Researcher: The target is glutaredoxin 2 from Pseudomonadota: MKLYLYDHCPFCVRVEMAAHYKQIPHEKVYLLNDDEATCLALIGSKQVPILQLDDGQCIAESLDIARLLDQMNDDVPALRPLDMANTVTAHFDTVAMHTRCLLYPRNIMIGLPEFATQSARDYFQHKKEKTIARTFAQAMQETAEHQAATQAMLASLPALPSPAQYNNTLGWDDIMIYPLLRNLTIVKGLQFPPTVIDYIESVADLTQTDTYFDHAV
The starting minibinder is: VLNDNEDTPEAKQRRKKRAKAEDVELAAARKKGASISQIAALLQRQLAERVRASNGKLRNREHDRF

This is the structural model for those sequences.
């Protein structure tokens, strides 16, 4: 199977988490962020993740892909049902513009494969500056304001149900929550509560996914 | 005025009922020994039904987000 993805995309991280946890063999194909043609040819829409099965069938929408992957290996426990994901994602929604202003400028700065060309970086910057209604340079100058709002949100989170509390069994809560927290590890100097750090590291280990802590900018 | 696109108690209940029915259908296909390709086709049909029930609002929800 082939997984077409971006490294920075939280939807792609959901699928990687499921594939690694369920021990599903696959080839990763990192697309350039400006590669519209490949996505349109595979599924008729500019989006990732895309899973291509060995028979050529292509599947989009990260949660449907993750649900398929959960079915492919019964030797690994099924993902635990949703419990807290909606509560936690509601907290993230209260600061969504702040987190976008932290993430989008930094996404193109750390040498990710989807941004390997200037054309891909320009494509992303042009679109995302419209979304945040400011330049990336302005967003970077505003880092302290966005960090303060994001840190207050992180401090307000309920206790996160670590997979370690469930015999290292991954949950659908983790699929929804971890990619959001992983994205924030790109922000140098962002203060995470110690329990949130423990959660991030526990899920990263279980799902064999990398955080951005060592590349933070 | 209620419609399928509003997050009313009735719309939430319809989505919960659909999700439960989808899980039952998936479990039944698994019990019959459906292949991975057959499970994938089932999930795609369930997605198409969700898109239709939402008047297209769920189509390509992950389009150009990142």
């Amino acid at each position: 199977m082939k997984l077409y993805l971006y490294d920075h995309c939280p939807f792609c991280v959901r699928v990687e988490m499921a594939a690694h946890y369920k021990q599903i063999p696959h080839e990763k194909v990192y697309l350039l962020n400006d590669d519209e043609a490949t996505c349109l040819a595979l599924i008729g829409s500019k989006q990732v993740p895309i899973l291509q099965l060995d028979d050529g069938q292509c599947i989009a929408e990260s949660l449907d892909i993750a649900r398929l992957l959960d079915q492919m290996n019964d030797d690994v426990p099924a993902l635990r049902p949703l419990d807290m994901a909606n509560t936690v994602t509601a907290h993230f929604d209260t600061v969504a513009m702040h987190t976008r202003c932290l993430l989008y400028p930094r996404n193109i700065m750390i040498g990710l494969p989807e941004f390997a060309t200037q054309s891909a970086r320009d494509y992303f910057q042009h679109k995302k500056e419209k979304t945040i209604a400011r330049t990336f340079a302005q967003a970077m100058q505003e880092t302290a304001e966005h960090q303060a709002a994001t840190q207050a949100m992180l401090a307000s989170l309920p206790a996160l149900p670590s997979p370690a509390q469930y015999n290292n069994t991954l949950g659908w809560d983790d699929i929804m929550i971890y990619p959001l927290l992983r994205n924030l590890t790109i922000v140098k100097g962002l203060q995470f509560p110690p329990t949130v750090i423990d959660y991030i590291e526990s899920v990263a280990d279980l799902t064999q996914t990398d955080t951005y802590f060592d590349h933070a900018v | 005025v209620l419609n399928d696109n509003e997050d009313t108690p009735e719309a939430k209940q319809r989505r919960k009922k659909r999700a439960k029915a989808e899980d039952v259908e998936l479990a039944a296909a698994r019990k019959k020994g459906a292949s991975i390709s057959q499970i994938a086709a089932l999930l795609q049909r369930q997605l198409a039904e969700r898109v239709r029930a939402s008047n297209g609002k769920l189509r390509n929800r992950e389009h150009d987000r990142f």

Modeller: All structures and binding changes here are computed predictions, not measurements.

Researcher: Say we give the binder methionine in place of Ile36 and tyrosine in place of Phe66. Gain, loss, or no real change in binding?

Modeller: No real change is predicted, so the starting design remains the parent. Met36 keeps isoleucine's contact with target Met72 and also reaches target Leu68. Tyr66, like phenylalanine, lies against the target's His8, Cys9, Pro10 and Phe11. Both swaps largely preserve the side chain's character, which may be why they are tolerated.

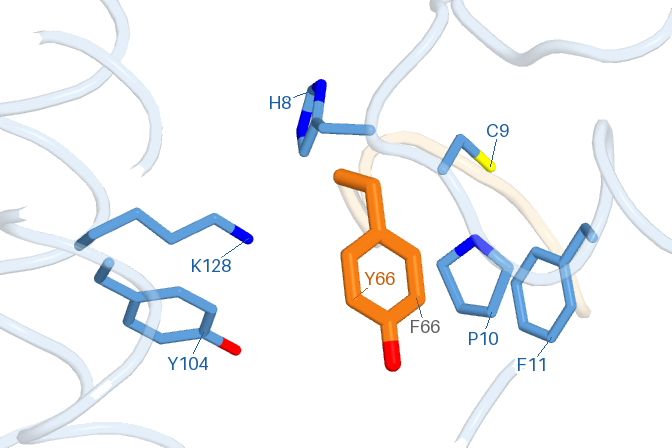
Tyrosine in place of Phe66 near target His8, Cys9, Pro10 and Phe11, with the old side chain gray, the new one orange and target residues blue. Each close-up shows one of several predicted models, with close polar atoms joined by dashes; some don't hold up in repeat predictions, and the text doesn't count them.

Researcher: How does tryptophan in place of Glu62, with tyrosine in place of His63, change the binder's affinity?

Modeller: It probably leaves predicted affinity unchanged, and the parent stays. Glu62, in the binder's tail loop, forms a salt bridge with target Arg14 and hydrogen bonds with target Ser62. With the swaps, the binder repositions: Trp62 meets target Leu63 and Arg67, while Tyr63 gives up target Lys46 and only grazes target Asn86. The new packing may offset the lost polar contacts.

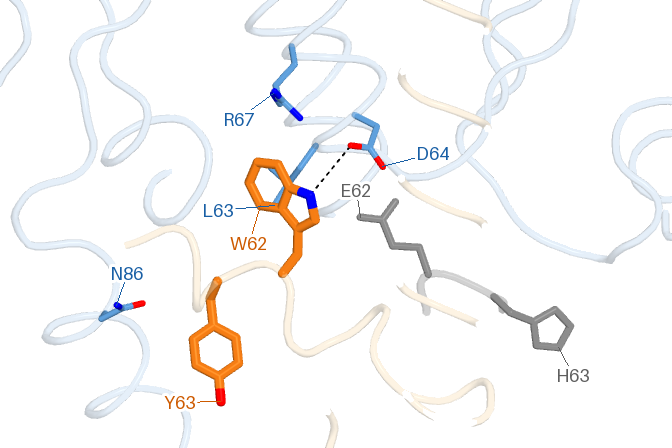
Tryptophan and tyrosine in place of Glu62 and His63, with the parent overlaid on the variant's pose, near target Leu63, Arg67 and Asn86.

Researcher: Will glutamine in place of Leu26, leucine in place of Ala40, methionine in place of Arg50 and lysine in place of Arg65 let the binder engage more strongly?

Modeller: No, far less strongly in the prediction, which cannot place the binder reliably. In the parent, Ala40 sits against target Ile59 and Leu68, and Arg50 pairs with target Asp64. Crowding at the first site and a lost charge at the second are plausible causes, but the four swaps cannot be separated.

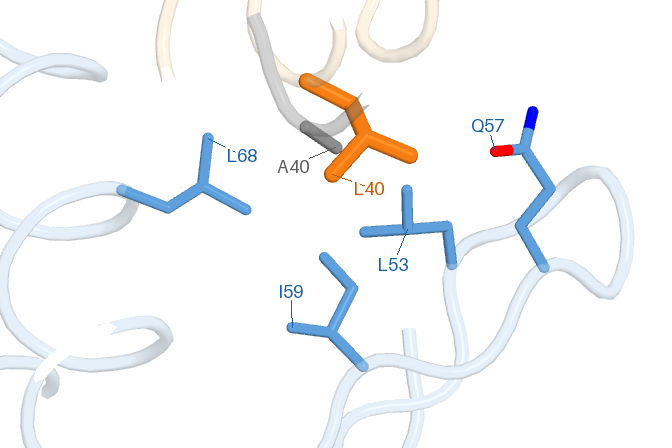
Leucine in place of Ala40, near target Leu53, Gln57, Ile59 and Leu68.

Researcher: Up, down, or flat: binding after the binder gets arginine in place of Ile36 and aspartate in place of Glu62?

Modeller: Predicted binding is sharply down, with no dependable bound arrangement. Arginine brings a charge to where Ile36 touches the target's nonpolar Met72. Aspartate keeps the charge of Glu62 but is one carbon shorter, and may reach target Arg14 and Ser62 poorly. Either swap could be responsible.

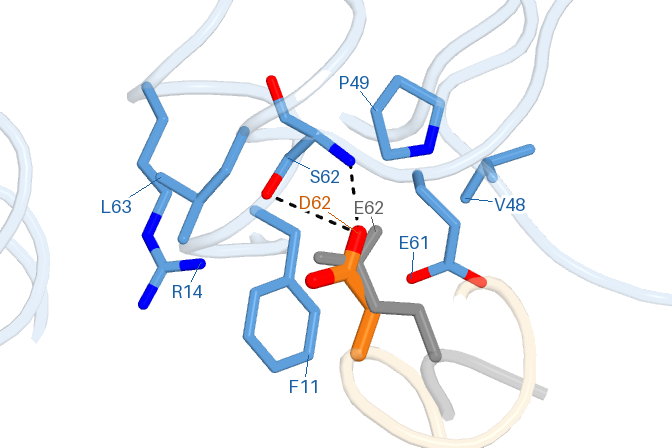
Aspartate in place of Glu62, near target Phe11, Arg14, Glu61 and Ser62.

Researcher: How would you describe the impact of methionine in place of Arg50 and tyrosine in place of Phe66 in the binder?

Modeller: Negative, most likely, for modelled binding. Arg50, on the second helix, has a salt bridge to target Asp64, whereas Met50 finds no lasting partner. Tyr66 retains phenylalanine's contacts and is tolerated in the first trial. That points toward the missing salt bridge, although Met50 is not tested alone.

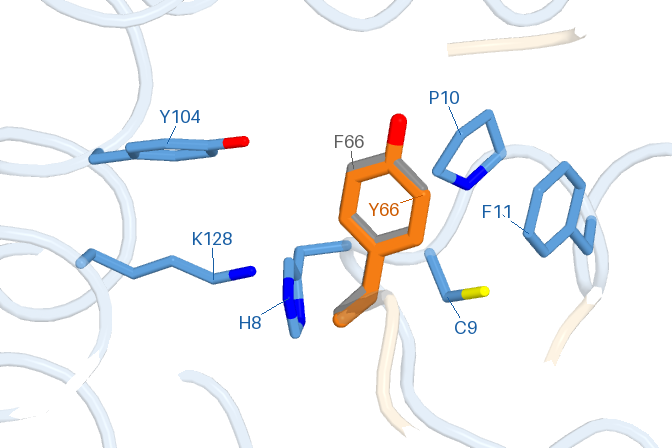
Tyrosine in place of Phe66, near target His8, Cys9, Pro10 and Phe11.

Researcher: Suppose the binder has serine in place of Leu26 and isoleucine in place of Phe66. What happens to binding?

Modeller: Computed binding decreases greatly, and the binder's position becomes uncertain. Leu26, on the first helix, rests against target Gln71, and serine offers much less surface. Isoleucine stays hydrophobic, but its branched shape may substitute poorly for a flat ring beside target Pro10 and Phe11.

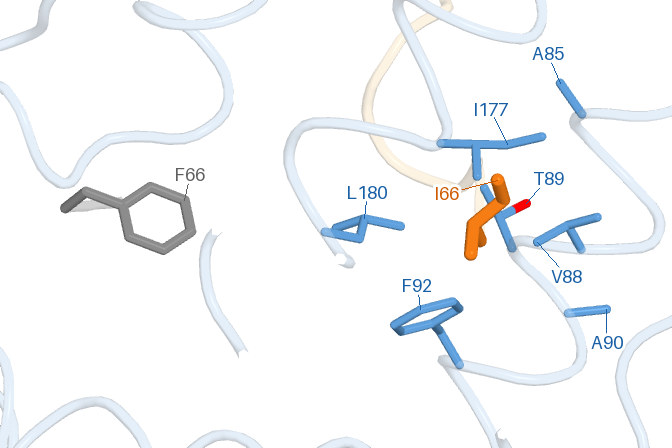
Isoleucine in place of Phe66, overlaid on the parent's pose, with target Val88, Phe92, Ile177 and Leu180.

Researcher: Say we give the binder aspartate in place of Asn60 and glutamine in place of Arg65. Gain, loss, or no real change?

Modeller: A predicted gain, and this variant becomes the parent. Asp60, on the third helix, loses asparagine's contact with target Ser45. Gln65 touches target Phe11 and makes a backbone hydrogen bond to target Lys128, just as arginine does. Those contacts don't explain the gain, though a new salt bridge elsewhere, from binder Glu22 to target Arg67, may contribute.

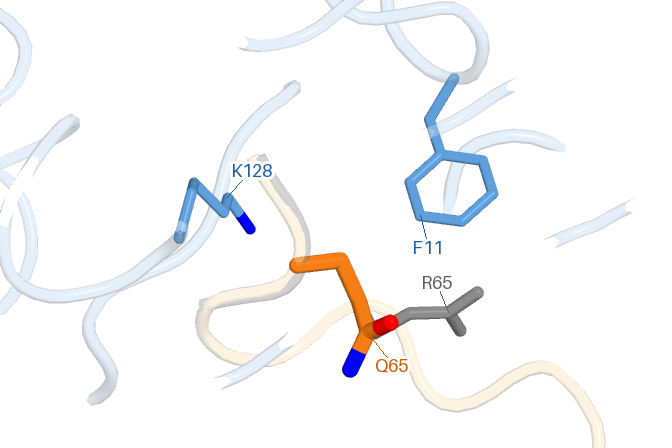
Glutamine in place of Arg65, near target Phe11 and Lys128.

Researcher: How does histidine in place of Leu47, with methionine in place of Phe66, change the binder's affinity?

Modeller: It probably leaves modelled affinity unchanged, so neither swap is kept. His47 leans on target Glu61 as leucine does. Met66 still covers the target's His8, Cys9 and Pro10, trading its Phe11 for Tyr6. A flexible nonpolar chain can apparently stand in for the ring here.

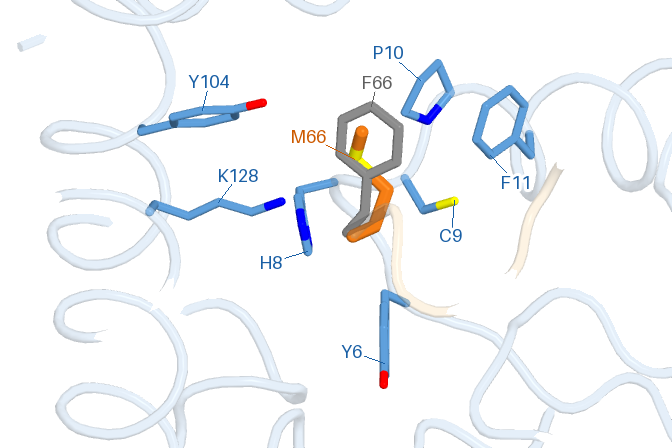
Methionine in place of Phe66, near target Tyr6, His8, Cys9 and Pro10.

Researcher: Will serine in place of Ala40 and isoleucine in place of Phe66 let the binder engage more strongly?

Modeller: No, it is expected to engage much less strongly, and no trustworthy complex emerges. Serine puts a hydroxyl where Ala40 meets the target's hydrophobic Ile59. Ile66 now appears in two large losses, which suggests its shape fits badly, but each time another swap accompanies it.

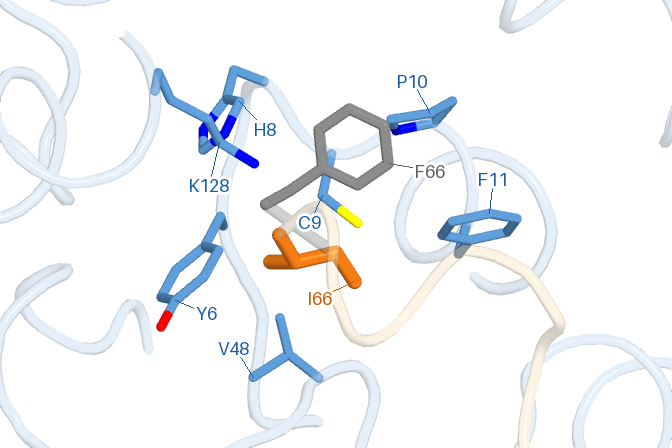
Isoleucine in place of Phe66, near target Tyr6, His8, Pro10 and Phe11.

Researcher: Up, down, or flat: a binder with arginine in place of Ile36, threonine in place of Leu43, tyrosine in place of Gln44 and threonine in place of Asp64?

Modeller: Far down in predicted binding, with the docking unresolved. The parent's Ile36 and Leu43 both cover target Leu68, so more polar replacements could spoil that hydrophobic patch. Binder Asp64 forms salt bridges with target Lys46 and Lys127, which neutral threonine cannot do. Tyr44 also adds bulk near target Cys58 and Ile59.

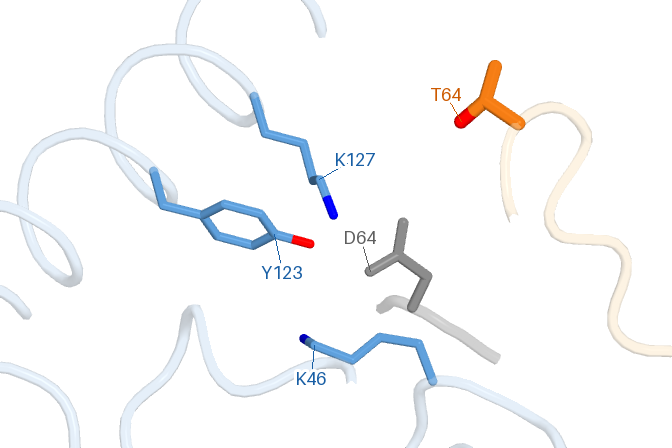
Threonine in place of binder Asp64, overlaid on the parent's pose, with target Lys46, Tyr123 and Lys127.

Researcher: How would you describe the impact of serine in place of Ala41 and tyrosine in place of Glu62 in the binder?

Modeller: Most likely negative, by the prediction. Position 41 only brushes target Gln57 either way. Tyr62 loses glutamate's links to target Arg14 and Ser62, the binder shifts, and its Arg50 parts from target Asp64. Unlike Trp62 earlier, tyrosine finds no stable packing in exchange, which may explain the difference.

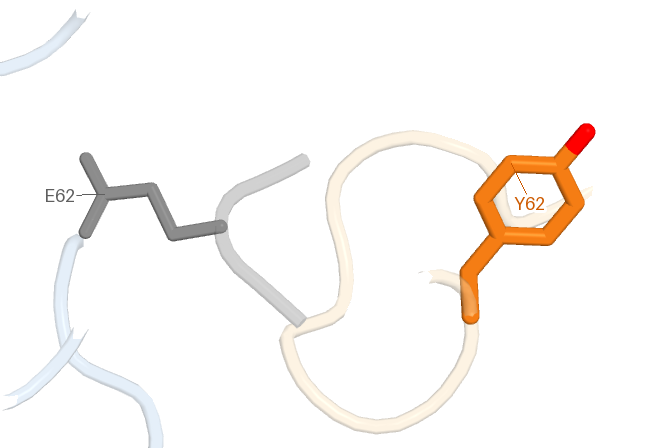
Tyrosine in place of Glu62, with the parent overlaid on the variant's pose and no target residue near enough to draw.

Researcher: Suppose the binder has glutamine in place of Arg30, tyrosine in place of Leu43, histidine in place of Glu62 and asparagine in place of Phe66. What happens?

Modeller: Predicted binding decreases steeply, leaving no reliable structure to inspect. The parent's Arg30 and Glu62 pair with target Asp74 and Arg14 respectively, and both swaps remove a charge. Tyr43 may crowd target Leu68, while Asn66 is small and polar for a ring's site. No single swap can be blamed.

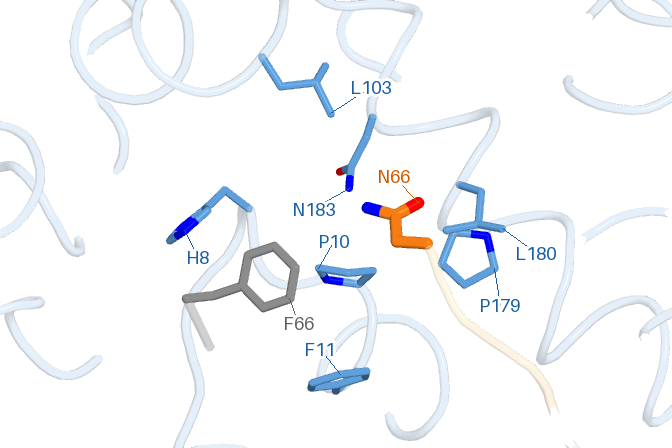
Asparagine in place of Phe66, overlaid on the parent's pose, with target His8, Pro10, Phe11 and Leu103.

Researcher: Say we give the binder alanine in place of Leu26, leucine in place of Ile36, methionine in place of Ala40 and glutamine in place of Phe66. Gain, loss, or no real change?

Modeller: A large computed loss, with the binder's placement in doubt. Judging from the parent, Ala26 offers less surface to target Gln71, Leu36 reshapes the contact with target Met72, and Met40 may be too long beside target Ile59. Gln66 brings an amide to a mostly nonpolar patch. Any of these could matter.

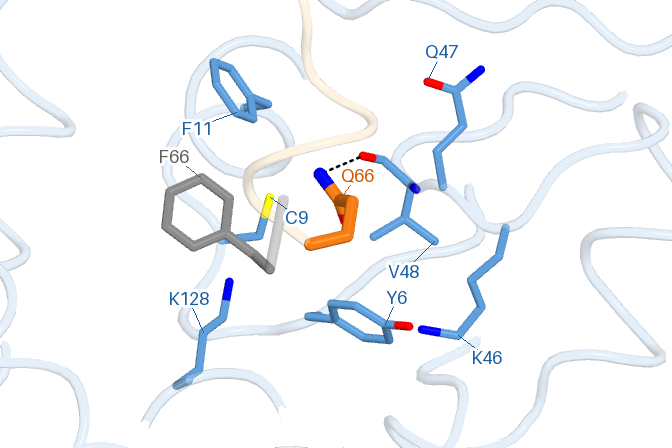
Glutamine in place of Phe66, near target Tyr6, Cys9, Phe11 and Val48.

Researcher: How does phenylalanine in place of Leu47, with arginine in place of Gln65, change the binder's affinity?

Modeller: It probably raises predicted affinity, and this becomes the parent, still carrying Asp60. Phe47 keeps the contact with target Glu61, and the restored Arg65 keeps those with target Phe11 and Lys128. Nearby, binder Ala40 moves from target Ile59 to Leu68, while binder Leu43 and Gln44 gain packing against target Asp64 and Ile59. The second helix may sit better, but neither swap can take sole credit.

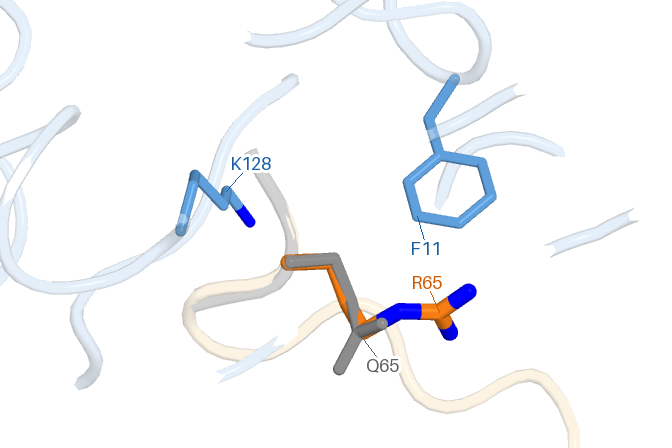
Arginine in place of Gln65, near target Phe11 and Lys128.

Researcher: Will tyrosine in place of Ser37, serine in place of Ala40, tyrosine in place of Gln44 and tryptophan in place of Glu62 let the binder engage more strongly?

Modeller: No, far less strongly as modelled, and without a clear binding mode. The parent's Ser37 hydrogen-bonds to target Asp55, and its Gln44 to the backbone of target Cys58. Two bulky rings and a polar Ser40 could disrupt that helix face. Trp62 is tolerated earlier beside Tyr63, so its part is unclear.

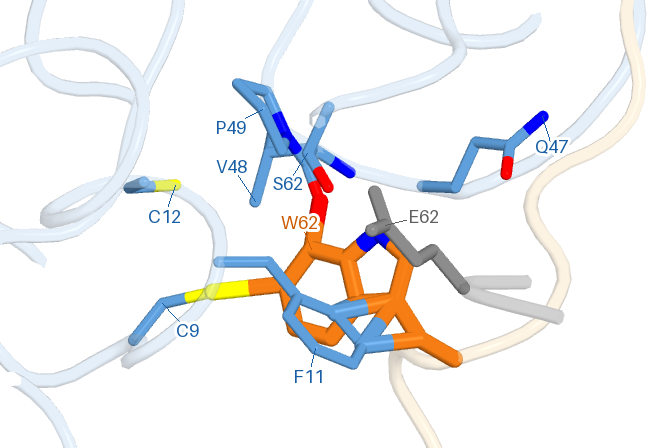
Tryptophan in place of Glu62, near target Phe11, Val48, Pro49 and Ser62.

Researcher: Up, down, or flat: a binder with phenylalanine in place of Leu26, leucine in place of Ile39, leucine in place of Phe47 and asparagine in place of Asp60?

Modeller: Up in predicted binding, and all four are kept. Phe26 retains leucine's contacts with target Arg67 and Gln71 but offers a broader face. Position 39 switches from target Leu68 to Gln71, which binder Ile36 now touches too. Leu47 still meets target Glu61, while position 60 goes from grazing it to having no consistent partner. Closer packing around target Gln71 is a plausible explanation.

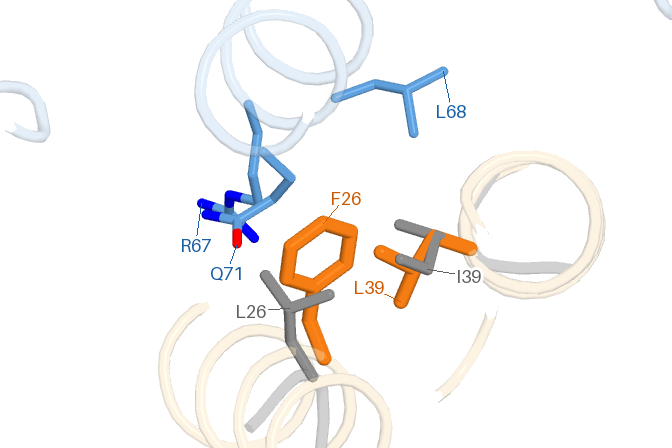
Phenylalanine in place of Leu26 and leucine in place of Ile39, near target Arg67, Leu68 and Gln71.

Researcher: Which design comes out best overall?

Modeller: That one, with a confidently modelled interface and far better predicted binding than the start. Positions 47, 60 and 65 have all reverted, so the net improvement belongs to Phe26 and Leu39 as a pair. Its sequence is: VLNDNEDTPEAKQRRKKRAKAEDVEFAAARKKGASISQLAALLQRQLAERVRASNGKLRNREHDRF

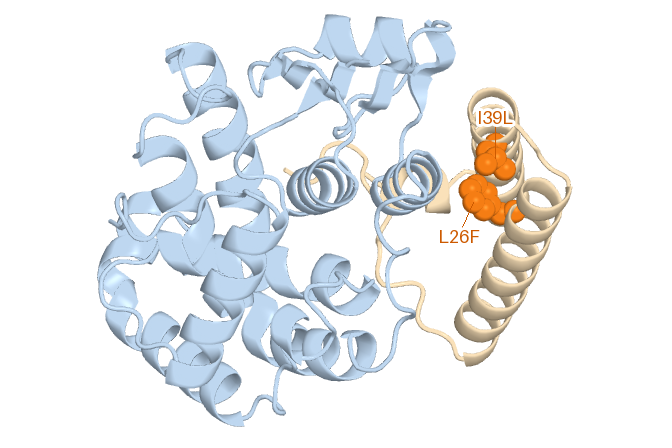
The whole final complex, with the target pale blue, the binder pale orange and side chains that differ from the start as orange spheres.

Researcher: What does this target want from a binder?

Modeller: The predictions favor a hydrophobic helical face over the target's Ile59, Leu68, Gln71 and Met72, made of binder Phe26, Ile36, Leu39, Leu43 and a small Ala40. Binder Ser37 and Gln44 add hydrogen bonds alongside, while position 47 accepts several side chains. At the rim, binder Asp23, Arg30 and Arg50 complement target Arg67, Asp74 and Asp64 respectively.

In the binder's tail, they favor Glu62 facing target Arg14, Asp64 between target Lys46 and Lys127, and an aromatic residue or methionine at 66. Variants fare poorly with arginine at binder position 36, anything larger or more polar at 40, tyrosine at 44, methionine at 50, or isoleucine or an amide at 66. Those swaps always come with others, so each is a caution rather than a proven cause.